Client: The target is a MaoC family dehydratase from Actinomycetota.

Target sequence: MGMNHDMIGHVYPPSKPYLVTSENISAFVKALGDTNPAYADGTVAPPTFPIVVTMNAMDTAFHDPALQLDYSRLVHSDQKFEYLRPIRVGDELTVAASVEEIKPLGTNEIATFKTDVFSGDELVVTGWSKIVVRGPEA

Starting minibinder: MKKYYFDLDIEVKYDGKTKTLISVLPDPERKSLNNPPSPPVFLKMLKIVHKLAPKELLKYGKVIIDFKFTPKEEDEN

A model of the two together, with the target as the first chain:
Amino acid sequence: MGMNHDMIGHVYPPSKPYLVTSENISAFVKALGDTNPAYADGTVAPPTFPIVVTMNAMDTAFHDPALQLDYSRLVHSDQKFEYLRPIRVGDELTVAASVEEIKPLGTNEIATFKTDVFSGDELVVTGWSKIVVRGPEA
Amino acid sequence: MKKYYFDLDIEVKYDGKTKTLISVLPDPERKSLNNPPSPPVFLKMLKIVHKLAPKELLKYGKVIIDFKFTPKEEDEN
């Protein structure tokens, strides 16, 4: 059974706010092993930081029974971030995840999730994640 | 015996420029193409993306970071 194509265009409720703190930024930078002085004071987040909030927002969609996504068979194949500005300490991020596209591909399906990352009313980053869900093995 | 790995394709766009990187990442913990990438491989991908574009966000504001990874398998010769 494949994903529910009626969910194309569905927008999930915004995530709970995530407060960006210097401690959160510094912990992320340390986990990556980055010594770049630009990140030393924890005031500006590095370029992959949005993954922290966008993955949580998509996880809600992954567990939505209406979507019929079998995440035991998924592969994350593409990730795109389009920044309008850097994420900074003090931002309170909310993410609106939506199902932008579901396409069949042989026995597989490809879904594209859009994740709009806001600080208050300001759009800061848009993400797109492509998920390949493999069909049952023959 | 099967070997598993990813082709990683990264594209960063800023200030009218495009930078690209292609890399191959082994995934020895992977058991099939149907499993998600292992956590160590995902972290390694994030480290590569971070090194490629760490200063673009601080300098330009508007930056596009696009990365694709394609799971691969190969028979041992």
């Amino acid at each position: 059974m494949g994903m529910n194509h009626d969910m194309i265009g569905h927008v999930y409720p915004p995530s709970k706010p995530y407060l960006v703190t210097s401690e959160n930024i510094s912990a992320f930078v340390k986990a990556l092993g980055d010594t770049n002085p630009a990140y030393a004071d924890g005031t500006v987040a590095p370029p992959t930081f949005p993954i922290v909030v966008t993955m949580n927002a998509m996880d809600t969609a992954f567990h939505d029974p209406a979507l019929q996504l079998d995440y035991s068979r998924l592969v994350h194949s593409d990730q795109k971030f389009e920044y309008l500005r850097p994420i900074r300490v003090g931002d309170e991020l909310t993410v609106a995840a939506s199902v932008e596209e579901i396409k069949p591909l042989g026995t597989n399906e490809i879904a594209t999730f859009k994740t709009d990352v806001f600080s208050g009313d300001e759009l800061v980053v848009t993400g797109w994640s492509k998920i390949v869900v493999r069909g049952p093995e023959a | 015996m099967k070997k598993y790995y990813f082709d990683l394709d990264i594209e960063v766009k800023y200030d009218g420029k495009t930078k690209t990187l292609i890399s191959v990442l082994p995934d020895p913990e992977r058991k099939s193409l149907n499993n998600p990438p292992s956590p160590p491989v995902f972290l390694k991908m994030l480290k590569i993306v971070h090194k490629l574009a760490p200063k673009e966000l601080l300098k330009y504001g508007k930056v596009i970071i696009d990365f694709k990874f394609t799971p691969k398998e190969e028979d041992e010769n």

All structures and binding outcomes here are predicted by computation, and none is measured.

How does the binder edit K68->S affect binding strength?

Consultant: Predicted binding strength increases, and this becomes the best design so far. Position 68, on the binder's third strand, rests against target D78 as either lysine or serine, while binder K62 gains a contact with target L84. Removing a positive charge beside an aspartate is not an obvious benefit, and the contacts leave the gain largely unexplained.

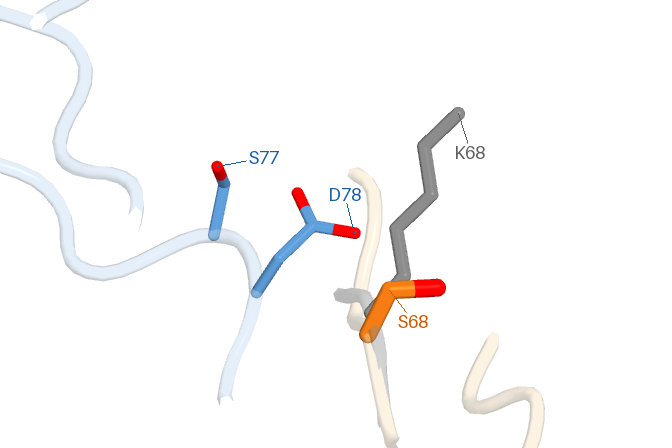
K68->S beside target S77 and D78, with the old side chain in gray, the new one in orange and target residues in blue. Throughout, dashed lines are the polar contacts of just the one model drawn; the text follows the consensus of the predictions, so the two can differ.

Client: What's the binding verdict on H50->D?

Consultant: Favorable: stronger predicted binding, so the edit is kept. On the binder's helix, histidine lies against target L32, D34 and P46. Aspartate instead meets target P46, P47 and T48, hydrogen bonding to both the backbone and side chain of T48. A carboxylate is well suited to accepting such bonds, which probably explains the gain. Binder L46 also reaches target F28, and binder K55 reaches target V44.

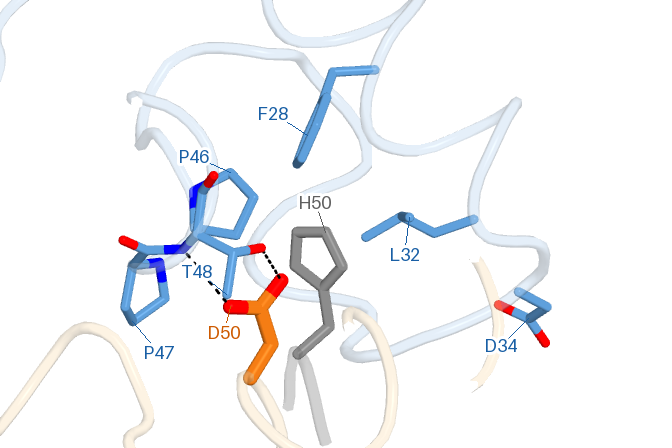
H50->D among target F28, L32, D34, P46, P47 and T48.

Client: Would L46->I bind more weakly than the best design so far, or more strongly?

Consultant: More weakly, the prediction says, so leucine stays. From the binder's helix it touches target F28, L32 and T48, whereas isoleucine misses F28. Branching closer to the backbone seems to cost it the reach this hydrophobic patch needs. Binder L43 and K55 lose target contacts too.

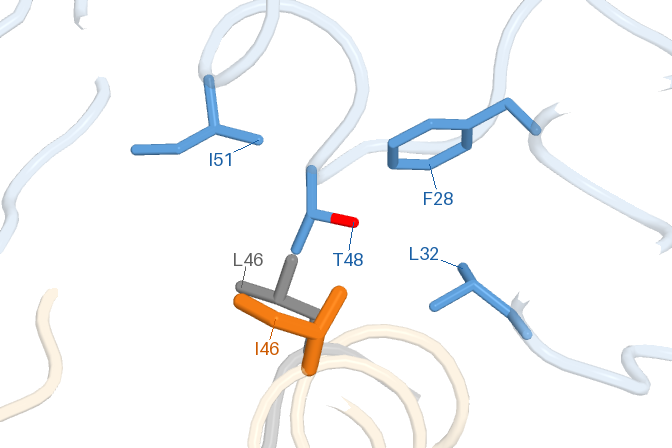
L46->I with target F28, L32, T48 and I51.

Client: Is K55->E bad news for binding?

Consultant: It is predicted to be neither good nor bad, and is not kept. This helix lysine touches target A38, Y39 and V44, with a backbone hydrogen bond to Y39, while glutamate makes no lasting contact. Binder P54 and L57 gain contacts as L43 and L58 lose some, so either the shifts compensate or the lysine contributes little.

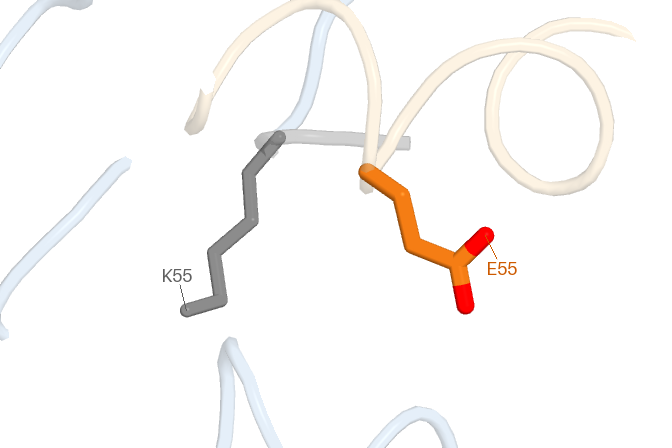
K55->E, with the old binder laid onto the new pose and no target residue close enough to draw.

Client: Would P54->L outcompete the best design so far for the target?

Consultant: Yes, it is predicted to, and it is carried forward. Proline only grazes target Y39 and P47, whereas leucine settles against both. Proline also tends to disturb a helix, so the benefit may combine better hydrophobic packing with a more regular backbone. Binder L57 gains contacts with target P47 and Y83, and binder K47 with target D34, although binder K55 and L58 give some up.

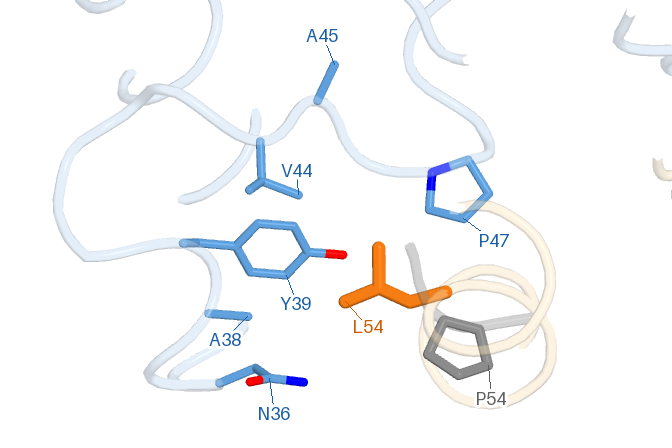
P54->L near target N36, A38, Y39, V44, A45 and P47.

Client: What impact does P36->W have on binding strength?

Consultant: Computed binding strength is essentially unaffected, so the edit is left out. This binder loop proline hardly reaches target V75, while tryptophan lies against target L74. Meanwhile binder N34 loses target R134, and binder F67 loses target T48 and F81, which may offset the new contact.

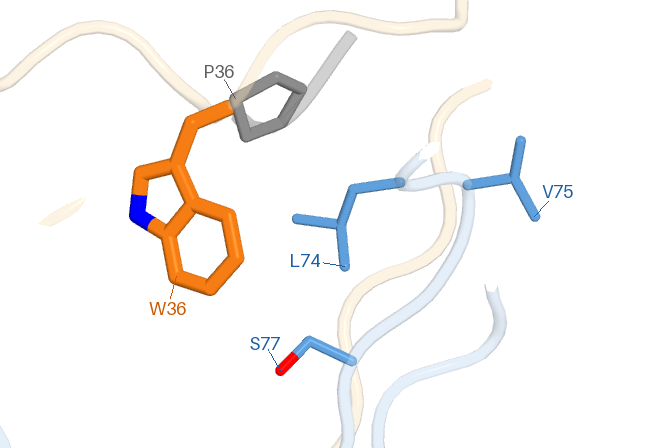
P36->W beside target L74, V75 and S77.

Client: What's the verdict on L43->I?

Consultant: Indifferent: no real change in predicted binding, and L43 stays. Either side chain touches target L32 from the helix, although binder K47 loses its own contact with that residue. Here, unlike at binder position 46, isoleucine reaches what leucine does, which may be why it is tolerated.

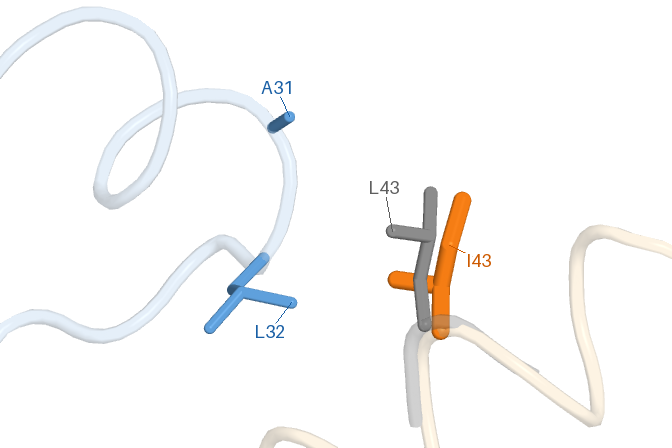
L43->I beside target A31 and L32.

Client: Would D66->H bind more weakly or more strongly than the best design so far?

Consultant: Probably neither; they are modelled as roughly equal, and D66 stays. On the binder's third strand, aspartate lies against target K80. Histidine keeps that contact and adds packing and a hydrogen bond with target D78. The new bond may merely make up for losing a negative charge near the lysine.

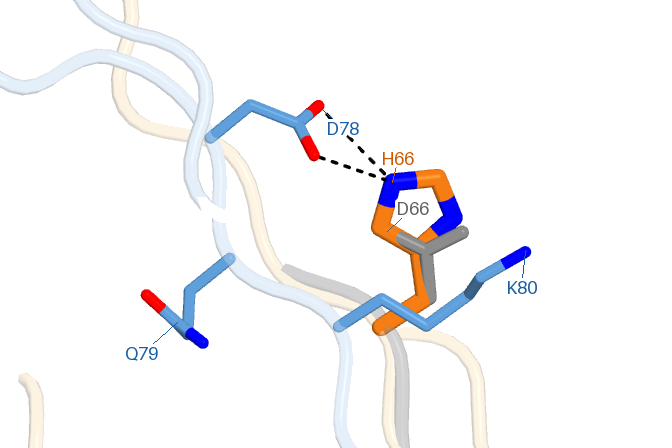
D66->H opposite target D78, Q79 and K80.

Client: Is L54->F bad news for the binder?

Consultant: No, neither good nor bad in the prediction, so leucine remains. Phenylalanine keeps target Y39 and P47 and extends to target A38 and P46, while binder L43 slips off target L32. Leucine apparently already supplies the useful hydrophobic cover at this helix position.

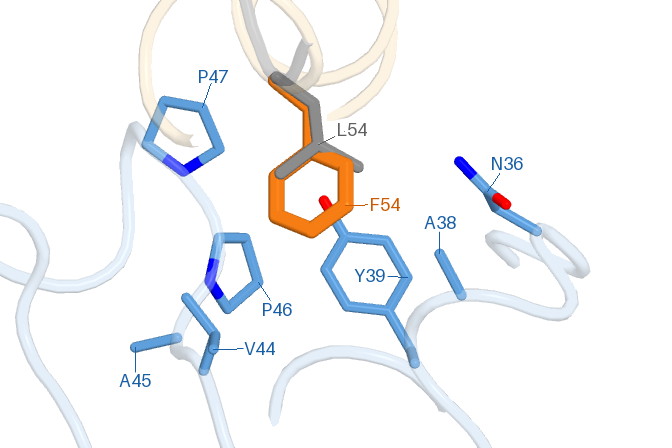
L54->F near target A38, Y39, P46 and P47.

Client: Would K51->Y outcompete the best design so far?

Consultant: Plausibly not; the predictions look evenly matched, and K51 stays. This helix lysine forms a salt bridge with target D34, whereas tyrosine finds no stable partner. The bridge seems to be worth little, as is common when water competes for the charges.

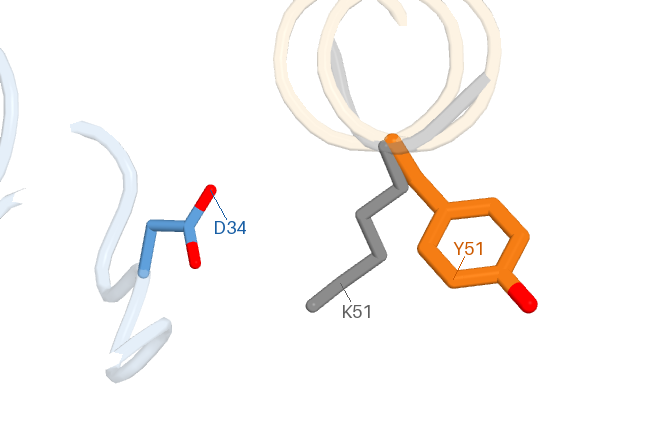
K51->Y with target D34.

Client: How does A53->Y + F67->N affect binding strength?

Consultant: Predicted binding strength decreases sharply, and neither edit is kept. On the helix, tyrosine retains alanine's contact with target P47 and adds a hydrogen bond to its backbone. On the third strand, asparagine preserves the backbone pairing with target Q79 but loses phenylalanine's packing against target T48, Q79 and F81. Binder I65 also loses target P47, and binder D66 comes near the like charge of target D78. Crowding by tyrosine, loss of the hydrophobic ring at 67, or both could be responsible; this design cannot separate them.

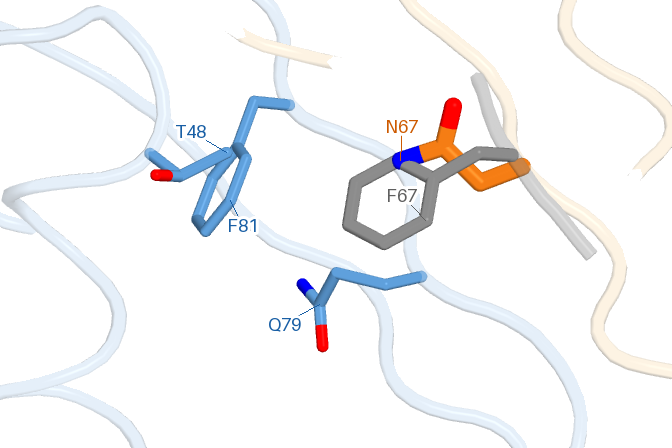
F67->N among target T48, Q79 and F81.

Client: What's the binding verdict on G61->I?

Consultant: Indifferent: no real change is predicted, and glycine stays. In this binder loop it skirts target Y83 through P86, and isoleucine only brushes target L84, so the added bulk finds little to hold. Binder L57 loses its packing with target P86, and binder V63 with target Y83, at no evident cost.

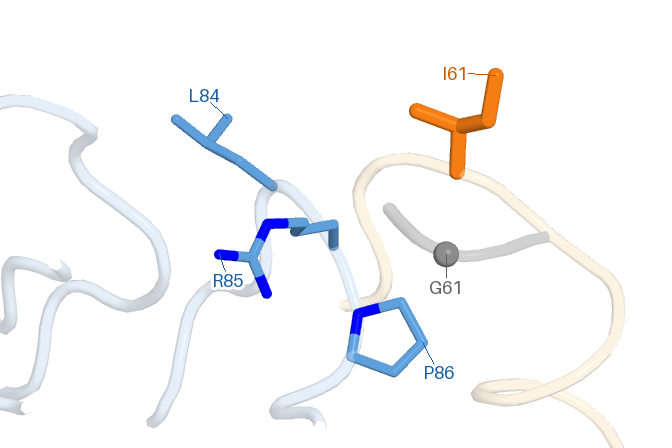
G61->I near target L84, R85 and P86.

Client: Would K47->L be weaker or stronger than the best design so far?

Consultant: Probably neither; expected binding is about equal, so lysine remains. Both side chains lie against target L32 and D34 from the helix. That suggests the lysine's charge matters little, even beside an aspartate.

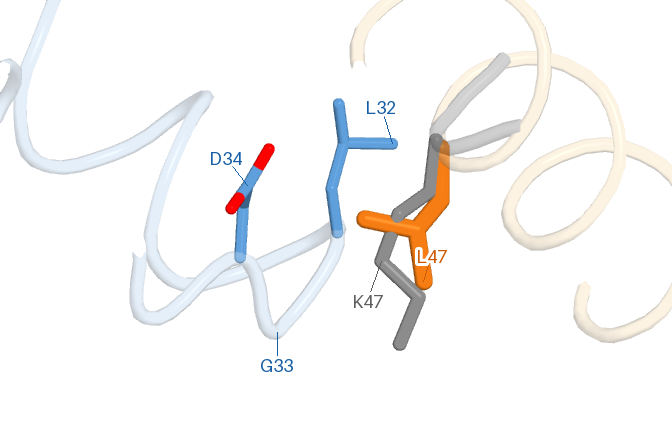
K47->L beside target L32, G33 and D34.

Client: Is L43->Q + F69->M bad news for binding?

Consultant: No, the modelled effect is neither good nor bad, and the pair is set aside. On the helix, glutamine only skims target A31 and L32, where leucine sits against L32. On the third strand, methionine keeps phenylalanine's contacts with target H76 and S77, including the backbone bond to S77, and adds target D78. Binder S68 trades packing for a hydrogen bond with target D78, and binder F67 loses target T48 and F81. Both edited positions look tolerant, though opposing effects could be cancelling.

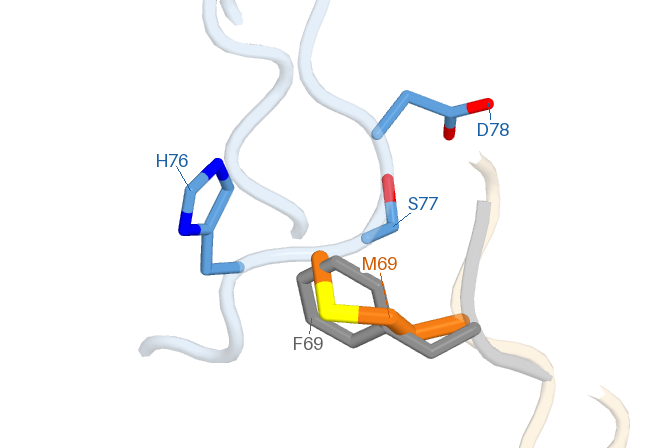
F69->M opposite target H76, S77 and D78.

Client: Would L57->F + F69->L outcompete the best design so far?

Consultant: Plausibly not; they are predicted to be evenly matched, so neither edit is kept. Phenylalanine at helix position 57 covers target P47, Y83 and P86 just as leucine does. Leucine at 69 loses the packing against target H76 and S77 but retains the backbone bond to S77. Some other helix contacts shift, yet preserving that hydrophobic cover and the strand pairing may be enough.

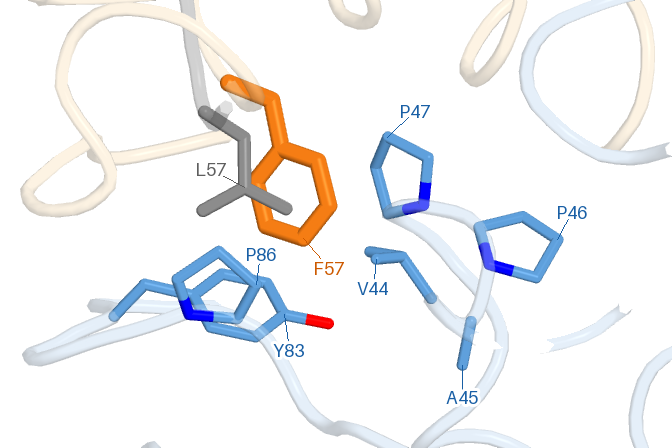
L57->F among target V44, A45, P46, P47, Y83 and P86.

Client: What does K47->A do to binding strength?

Consultant: Predicted strength is about the same, and K47 again stays. Alanine still touches target L32 but no longer reaches target D34. Binder L43 loses its contact with target L32, and binder K51 its salt bridge to target D34. With lysine, leucine and alanine performing alike, position 47 appears to need neither length nor charge.

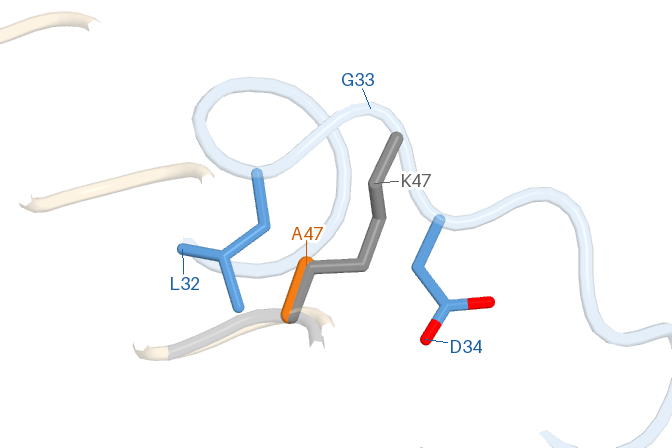
K47->A beside target L32, G33 and D34.

Client: What's the verdict on L57->D?

Consultant: Unfavorable: much weaker predicted binding, so leucine is retained. It nestles against target P47, Y83 and P86, while aspartate holds none of them. Nearby, binder V63 loses its packing with target Y83, and binder L58 shifts from target V44 to Y83. A short, charged side chain is probably a poor match for these largely nonpolar rings, which fits the tolerance of phenylalanine here.

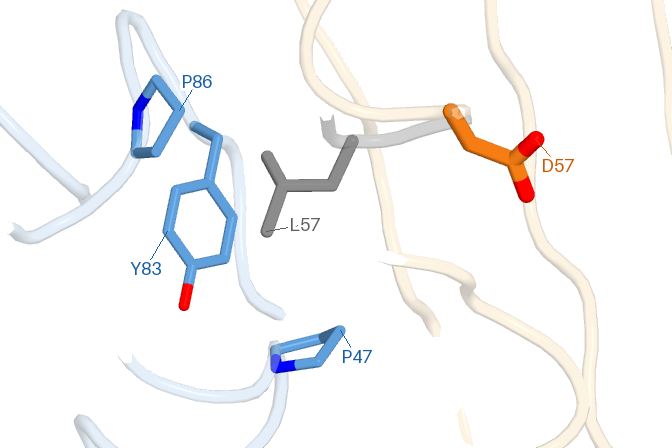
L57->D with target P47, Y83 and P86.

Client: Would N35->E + P36->N bind more weakly than the best design so far, or more strongly?

Consultant: More strongly, by prediction, and both edits are kept. In the binder's loop, position 35 only grazes target V75 before and after. At 36, proline's glancing contact with target V75 gives way to hydrogen bonds from asparagine to the backbone of target L74 and H76. An amide can both donate and accept such bonds, making this a plausible source of the gain, but the edits come together and neither can take sole credit.

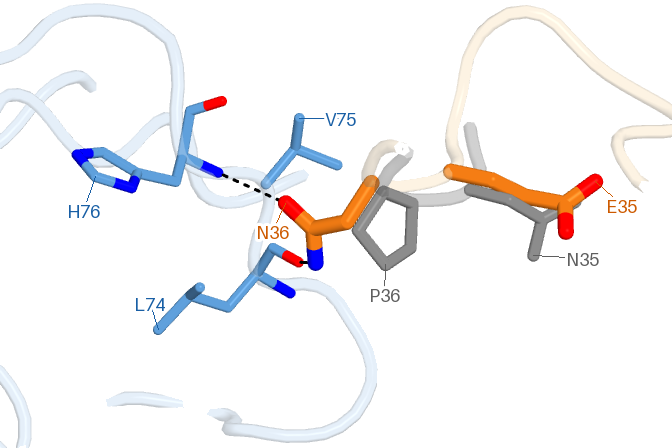
N35->E + P36->N near target L74, V75 and H76.

Client: Which design is best overall?

Consultant: The one carrying N35->E + P36->N + H50->D + P54->L + K68->S. It is predicted to bind far better than the starting design, and its interface is modelled with confidence.

Final sequence: MKKYYFDLDIEVKYDGKTKTLISVLPDPERKSLNENPSPPVFLKMLKIVDKLALKELLKYGKVIIDFSFTPKEEDEN

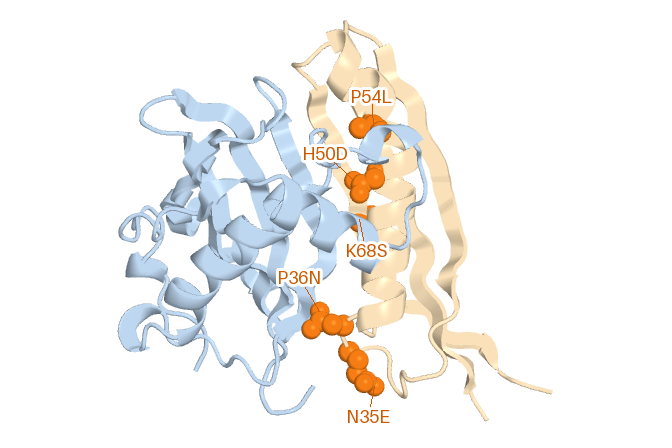
The whole final complex, with the target in pale blue, the binder in pale orange and side chains that differ from the start as orange spheres.

Client: What does this target want from a binder?

Consultant: The predictions favor a strand and a helix working together. Binder V63, I65, F67 and F69 pair through their backbones with target Y83, F81, Q79 and S77, and serine is preferred to lysine at binder position 68.

On the helix, they favor aspartate at 50 to hydrogen bond with target T48, and leucine at 46 for the patch around target L32. Positions 54 and 57 suit sizeable hydrophobic side chains, covering target Y39, P47, Y83 and P86; leucine suffices, and designs with phenylalanine do no better. In the loop, they favor binder E35 and N36 together, with the asparagine bonding to the target's backbone.

They argue against aspartate at binder position 57, isoleucine at 46, proline at 54, histidine at 50, and tyrosine at 53 combined with asparagine at 67. Binder positions 43, 47, 51, 55, 61, 66 and 69 tolerate the replacements tried, so an extra contact or salt bridge there should not be assumed to strengthen predicted binding.